# Shaping a nanobody against an Oxalobacter Xcc1710-like domain

Our target is an Xcc1710-like domain-containing protein from Oxalobacter: MNIEPENTGASQTVTAVTDETITINGTGYTHSLIVMPDMLPVLWPIHSFDELTLPDLIELEQYKPDIIVLGTGRKTRFLRQEETFLLLEKGILIECMNNRAACGAYNLIVAEDRHALLALIMEEMEEIKQ

Our starting binder is a nanobody of 121 residues: EVQLVESGGGTVQPGGSLRLSCEVSGTGRYISSMGWDRQAPGKQRELVATIFVRGKTKYADSVKGRFAISRDKDKNTVYLEMNNLKPEDTAVYYCDVKSERKDTGRDSHSWGQGTQVTVSS

Predicted structure:
């Protein structure tokens, strides 16, 4: 029962997710990330879904993914219809879902050897003071 | 419930400046964003400026370069510095806050009573 090198730790997959933390191959992160199977996670300077702009999403094309899985935080949120149409005109396919669902979808797509990009928003939250 | 207390409106000549402020209070809620809308007579309410928790800002094109939004995290206060004011900036300005209930995760959007800004020659 020997493990071949190609079966151990080469691909970046999500191993745990909470509202505050994402774990990629055993390493924990608390900030928003770009995750792809063939590179280490990259810091993504986005702190909430509402602050996203179309240029932010278009920049993800630099990584040449077949599909972008957008984790929108604790809750599933969707782009406006006009934003979705503009992205599709540029050949950019984005699927939006909450972070837990996004991580699961990403792992499945990667398991099928598809070139997926997981863009996760780890929300920054602040209580209203009394 | 979120409570919003606005101040700083008034009448100024074209080219003048005003600073609006809004103090935000309430319990059991997380802040998503804070900002300012305005509504001129006979027009629809429009977004003027937004500031997010980590300080990113967005502005309506009509006010870019003239207005600046900021906040004081310790006081939960949001400010709008309005410079080089023009007659078309005349409107009632509303503080707005997007928040989320801690217990349910439900989003809500709250507005203040508004403060009048008048720019007249």
């Amino acid at each position: 029962m020997n493990i071949e090198p190609e079966n151990t730790g080469a691909s970046q997959t999500v191993t745990a997710v909470t509202d505050e933390t994402i774990t990629i191959n055993g390493t924990g992160y608390t900030h928003s990330l770009i995750v792809m199977p063939d590179m280490l996670p990259v810091l993504w300077p986005i702190h909430s879904f509402d602050e996203l702009t179309l240029p932010d999403l278009i920049e993800l094309e630099q990584y040449k993914p077949d599909i972008i899985v957008l984790g929108t935080g604790r809750k599933t949120r969707f782009l406006r219809q006009e934003e979705t149409f503009l992205l599709l005109e540029k050949g950019i396919l984005i699927e939006c879902m909450n972070n837990r669902a996004a991580c699961g979808a990403y792992n499945l797509i990667v398991a099928e050897d598809r070139h997926a990009l997981l863009a996760l928003i780890m929300e920054e939250m602040e209580e209203i003071k009394q | 419930e979120v409570q919003l207390v606005e101040s700083g409106g008034g009448t100024v000549q074209p080219g003048g400046s005003l600073r609006l402020s809004c103090e935000v209070s309430g319990t059991g809620r997380y802040i998503s964003s804070m900002g300012w809308d305005r509504q001129a007579p006979g027009k629809q309410r429009e977004l003027v400026a937004t500031i997010f928790v980590r300080g990113k800002t967005k502005y309506a094109d009509s006010v870019k370069g003239r207005f600046a939004i900021s906040r004081d995290k310790d006081k939960n206060t949001v400010y709008l510095e309005m410079n080089n004011l023009k007659p078309e900036d005349t409107a009632v300005y509303y503080c707005d806050v997007k928040s989320e209930r801690k217990d349910t995760g439900r989003d809500s959007h709250s507005w203040g009573q508004g403060t009048q800004v008048t720019v007249s020659s």

Let's look at the site. The target offers an acidic helical patch at D50, E51 and D56, a basic loop carrying R74, K75 and R77, and a stretch from E123 to K129 where glutamates mingle with hydrophobic M125 and I128. Numbering runs sequentially along each chain and follows no antibody scheme.

Every structure and outcome here is computed, and none is measured. We compare each variant with the incumbent, the best design so far, and keep its substitutions only if it does better.

## 1. G26A and V53R

For binding this target, G26A with V53R is predicted to be strongly unfavorable. Binder G26 only grazes the target's tail, while V53, in CDR2, rests against target E126. Arginine might seem suited to that acidic neighborhood, but no reliable complex emerges. Crowding is one possibility, though we cannot separate the two substitutions.

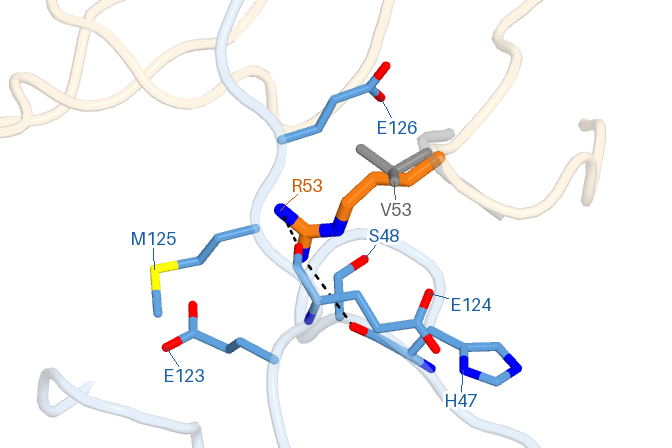
V53R is shown near target E124, M125 and E126, with the old side chain gray, the new one orange and target residues blue. Here and below, any dashes link polar atoms that lie close in one sampled model; the text counts only contacts that most of the models share.

## 2. G26R and R54P

What happens to predicted binding with G26R and R54P is that it goes down. Binder position 26 stays peripheral. At 54, proline keeps arginine's contact with target H47 but loses the salt bridge to E124, which plausibly explains the decline.

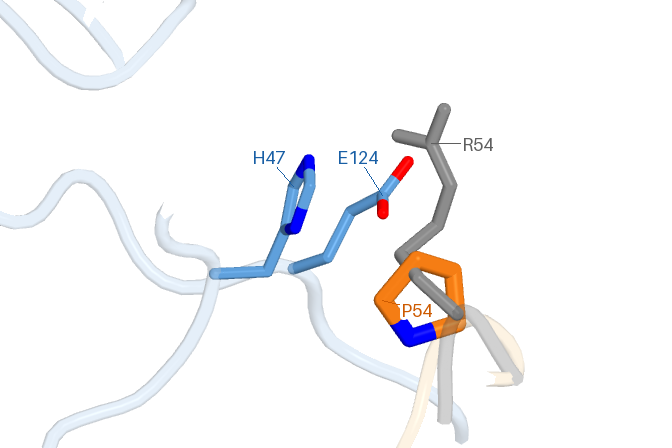
Here is R54P beside target H47 and E124.

## 3. Y30H, F52N and V53Y

Y30H, F52N and V53Y likely make a much looser binder than the incumbent, by prediction. Beforehand, binder Y30 lies along target M125 to E127, F52 covers target D50 and E51, and V53 meets target E126. Afterward we have no trustworthy arrangement to inspect, so the cause stays open.

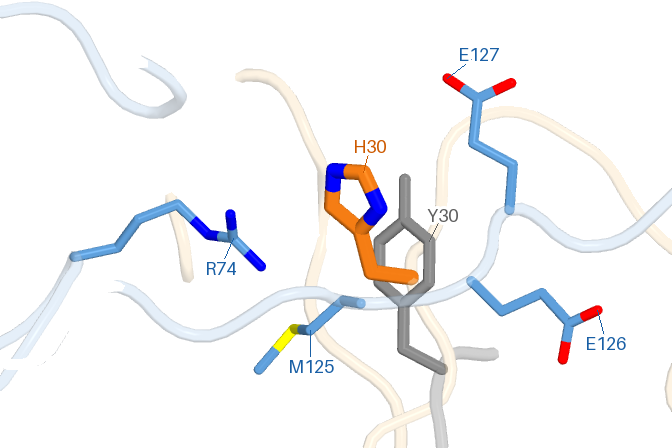
Y30H appears with target M125, E126 and E127.

## 4. Y30N

Engineered into the incumbent, Y30N roughly preserves modelled binding. The smaller CDR1 side chain keeps target M125 but lets go of E126 and E127, while binder S32 and E100 gain contact with M125. The ring seems dispensable, but without an improvement we keep the starting design.

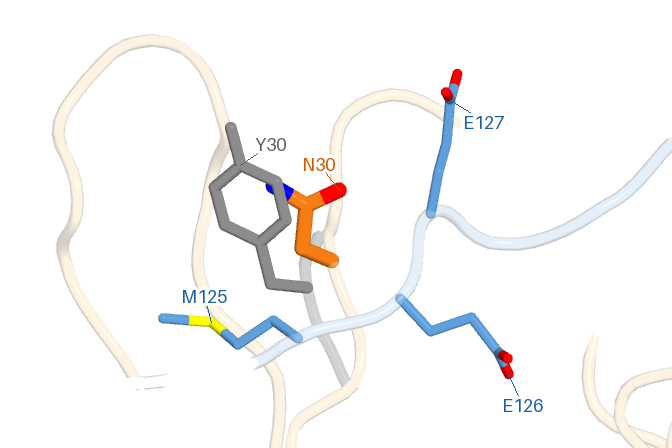
We see Y30N alongside target M125 to E127.

## 5. K56Q, K58M and G105Y

K56Q, K58M and G105Y appear highly detrimental to computed binding. Both CDR2 lysines originally hydrogen-bond to the backbone of the target's acidic patch, and K56 also pairs with target D56. In CDR3, G105 bonds through its backbone to target K75. The variant cannot be placed with confidence, perhaps because two complementary charges are gone.

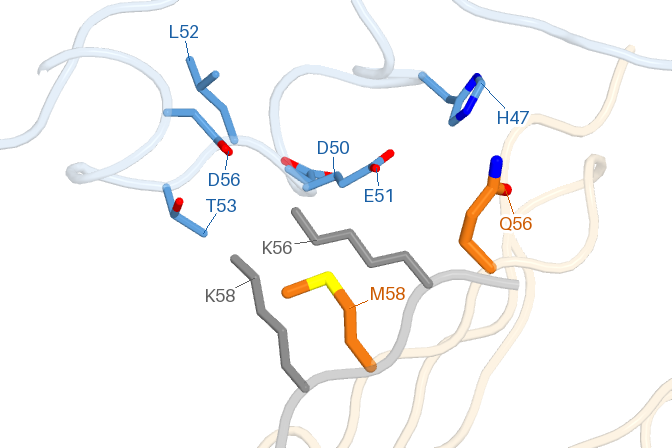
K56Q and K58M are drawn with target D50, E51, L52 and D56.

## 6. E100R

E100R may render the nanobody more potent at binding, the prediction says, and it becomes our incumbent. The old CDR3 glutamate forms salt bridges with target R74 and K75 but sits near negative E123. Arginine pairs with E123 instead and lies against target M125 and R74, despite sharing R74's charge.

Nearby, binder S32 gains target M125, binder G105 switches its backbone bond from target K75 to R74, and binder D107 loses its bridge to K75. We can infer that satisfying E123 and adding packing outweigh the lost salt bridges.

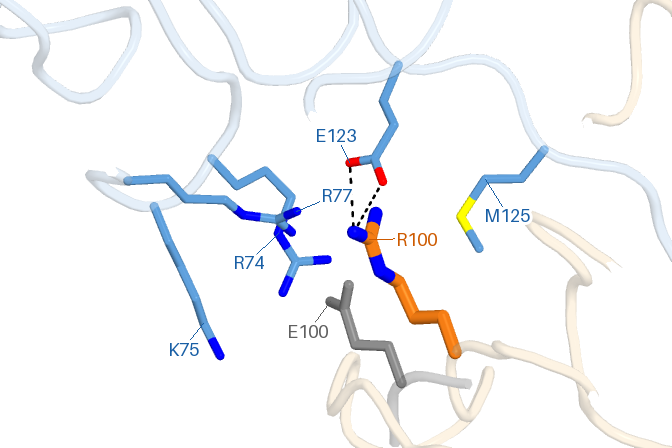
E100R is shown among target R74, K75, E123 and M125.

## 7. T27N and F52H

The predicted effect of T27N with F52H is strongly unfavorable. In the incumbent, T27 touches target Q130 and F52 leans on target D50 and E51. The variant yields no dependable complex. A smaller, more polar ring may cover that patch poorly, but T27N could also contribute.

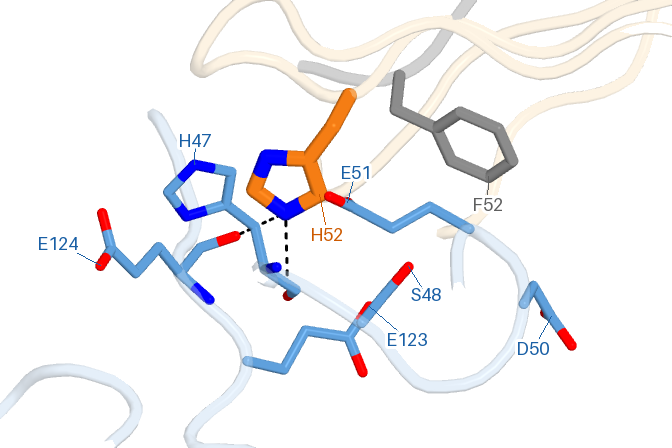
Here is F52H near target D50 and E51.

## 8. R29F and Y30K

With R29F and Y30K, predicted binding goes up, and we carry both forward. Binder position 29 now packs against target I128, where it previously made a backbone hydrogen bond. K30 keeps tyrosine's contacts with target M125 to E127, and binder I31 adds packing against E126. Phenylalanine suits a hydrophobic neighbor and lysine an acidic stretch, so either could be responsible.

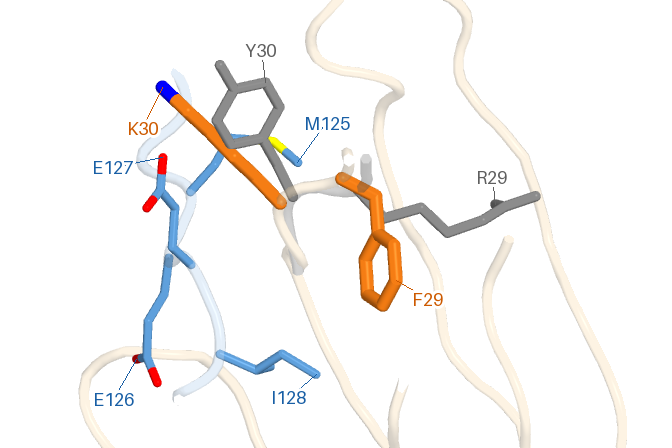
Y30K and R29F appear beside target M125 to I128.

## 9. S32Y

S32Y is expected to make a looser binder than the incumbent. The small CDR1 serine touches target M125, whereas tyrosine meets target E51 and the nanobody sits differently. That suggests the earlier arrangement lacks room for a ring.

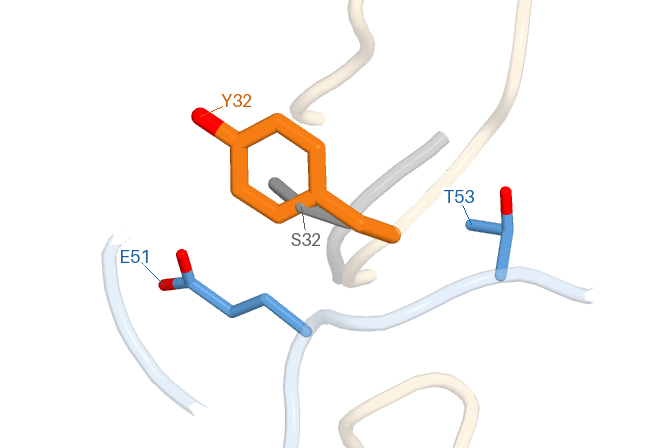
S32Y is shown with target E51 and T53, the old binder laid onto the new pose.

## 10. F52R, V53Y and K56N

Built into the incumbent, F52R, V53Y and K56N greatly loosen predicted binding. The original CDR2 residues span both acidic regions of the target: D50, E51 and D56 in one, E124 and E126 in the other. No credible binding mode remains. Lost aromatic packing, added bulk and a lost salt bridge are all candidate causes.

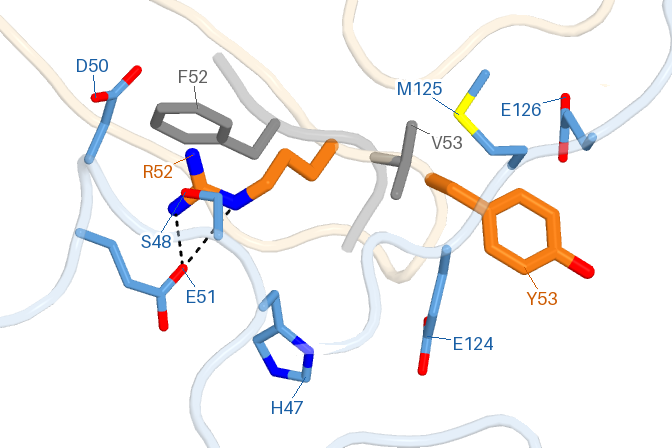
We see F52R and V53Y with target D50, E51, E124 and E126.

## 11. V53I

V53I appears inconsequential for modelled binding. Isoleucine retains valine's contacts with target E124 and E126 and also reaches M125. The extra carbon seems to fit without clear benefit, so the incumbent stays.

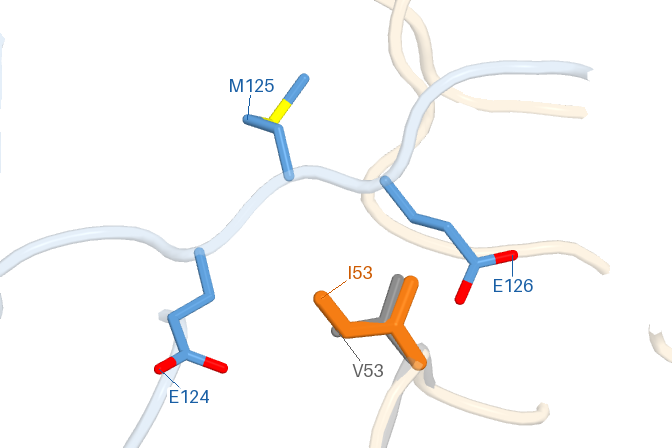
V53I is drawn beside target E124, M125 and E126.

## 12. I31W, S32Y and G105F

I31W, S32Y and G105F may render the nanobody far less potent at binding, as modelled. Binder I31 normally pairs backbone to backbone with target E126 and nestles against I128, while binder S32 and G105 meet target M125 and R74, respectively. With three bulky rings added, no convincing complex forms. S32Y already hurts alone, and the others may compound the crowding.

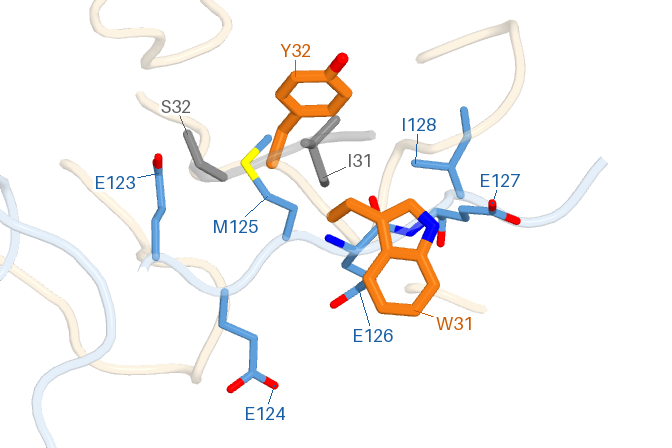
I31W and S32Y are shown near target E123 to I128, the variant laid onto the earlier design's pose.

## 13. K30Y and F52Y

K30Y with F52Y is computed to be unfavorable. Binder position 30 keeps the same neighbors, and Y52 retains its packing while adding a hydrogen bond to the backbone of target D50. The contacts don't explain the decline, though losing positive charge beside the target's glutamates could matter.

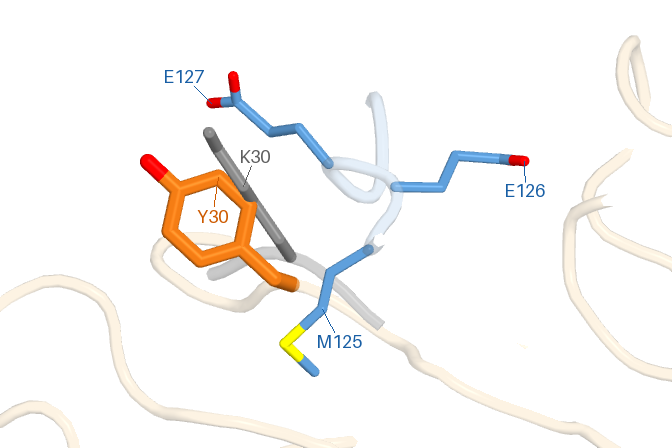
Here is K30Y with target M125, E126 and E127.

## 14. K30E, S32T and R100D

What happens with K30E, S32T and R100D is that predicted binding falls sharply. All three original residues touch target M125, and binder R100 bridges to target E123. The variant's placement is too uncertain to read, but repulsion between two new acids and the glutamate-rich stretch is a reasonable inference.

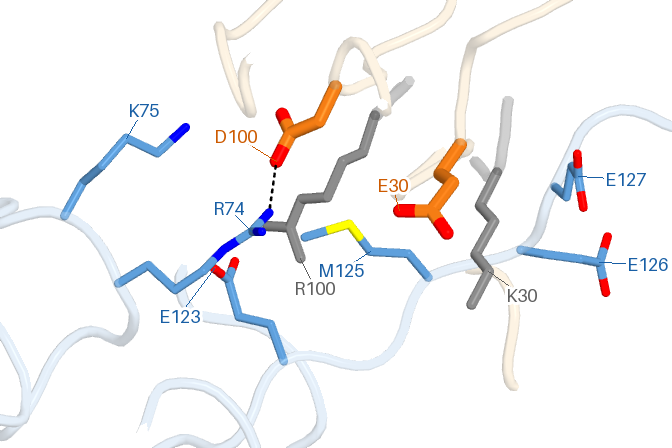
K30E and R100D appear with target R74, E123 and M125 to E127.

## 15. V53I, K56R and G105Q

V53I, K56R and G105Q likely make a tighter binder, by prediction, and we keep all three. I53 again adds target M125. R56 preserves lysine's contacts with target E51 and D56, and Q105 preserves the backbone bond to target R74. Since V53I alone changes little, the gain presumably involves the other two or the combination, but the contacts don't reveal how.

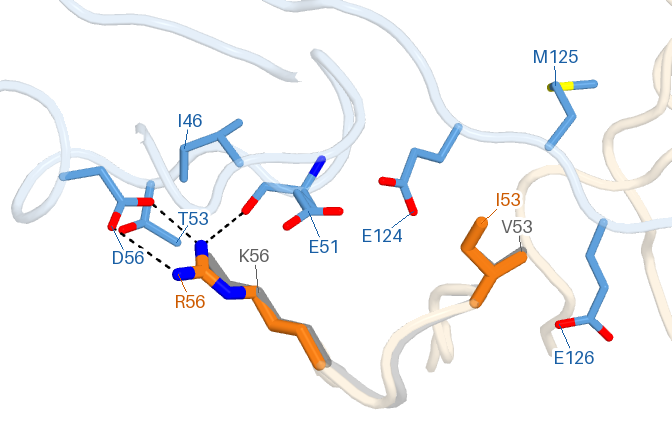
K56R and V53I are shown with target E51, D56 and E124 to E126.

## What this target wants

Our best design carries R29F, Y30K, V53I, K56R, E100R and G105Q: EVQLVESGGGTVQPGGSLRLSCEVSGTGFKISSMGWDRQAPGKQRELVATIFIRGRTKYADSVKGRFAISRDKDKNTVYLEMNNLKPEDTAVYYCDVKSRRKDTQRDSHSWGQGTQVTVSS

Its interface is confidently modelled, and its predicted binding is far better than the starting design's.

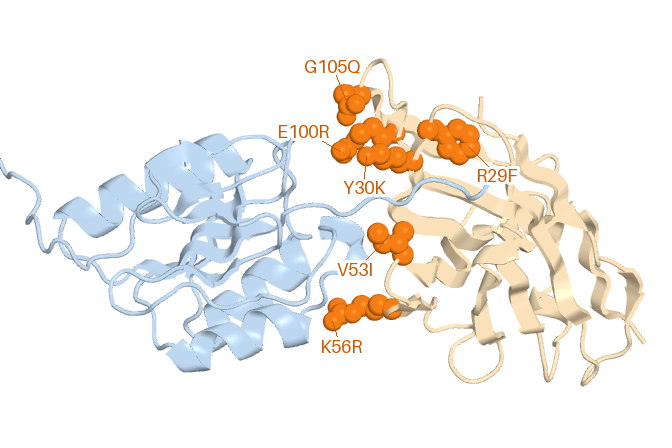
The whole complex has the target in pale blue, the binder in pale orange and the side chains that differ from the start as orange spheres.

So what do we take home? The predictions favor positive side chains facing the target's acids: binder R54 at target E124, R56 and K58 at the helical patch, framework R71 and K73 at target E126, and K30 and K102 near target E127. The clearest case is binder R100 at target E123, the only substitution shown to help by itself.

They also favor well-sized hydrophobic packing: binder F29 and I31 against target I128, with I31's backbone bond to E126 intact, phenylalanine at 52, and valine or isoleucine at 53. Binder position 32 fares best as serine.

They argue against tyrosine at 32 and, more tentatively because these changes come in groups, against replacing F52, removing positive charge at 54, 56 or 58, adding acids at 30 and 100, and placing large rings at 31, 53 or 105.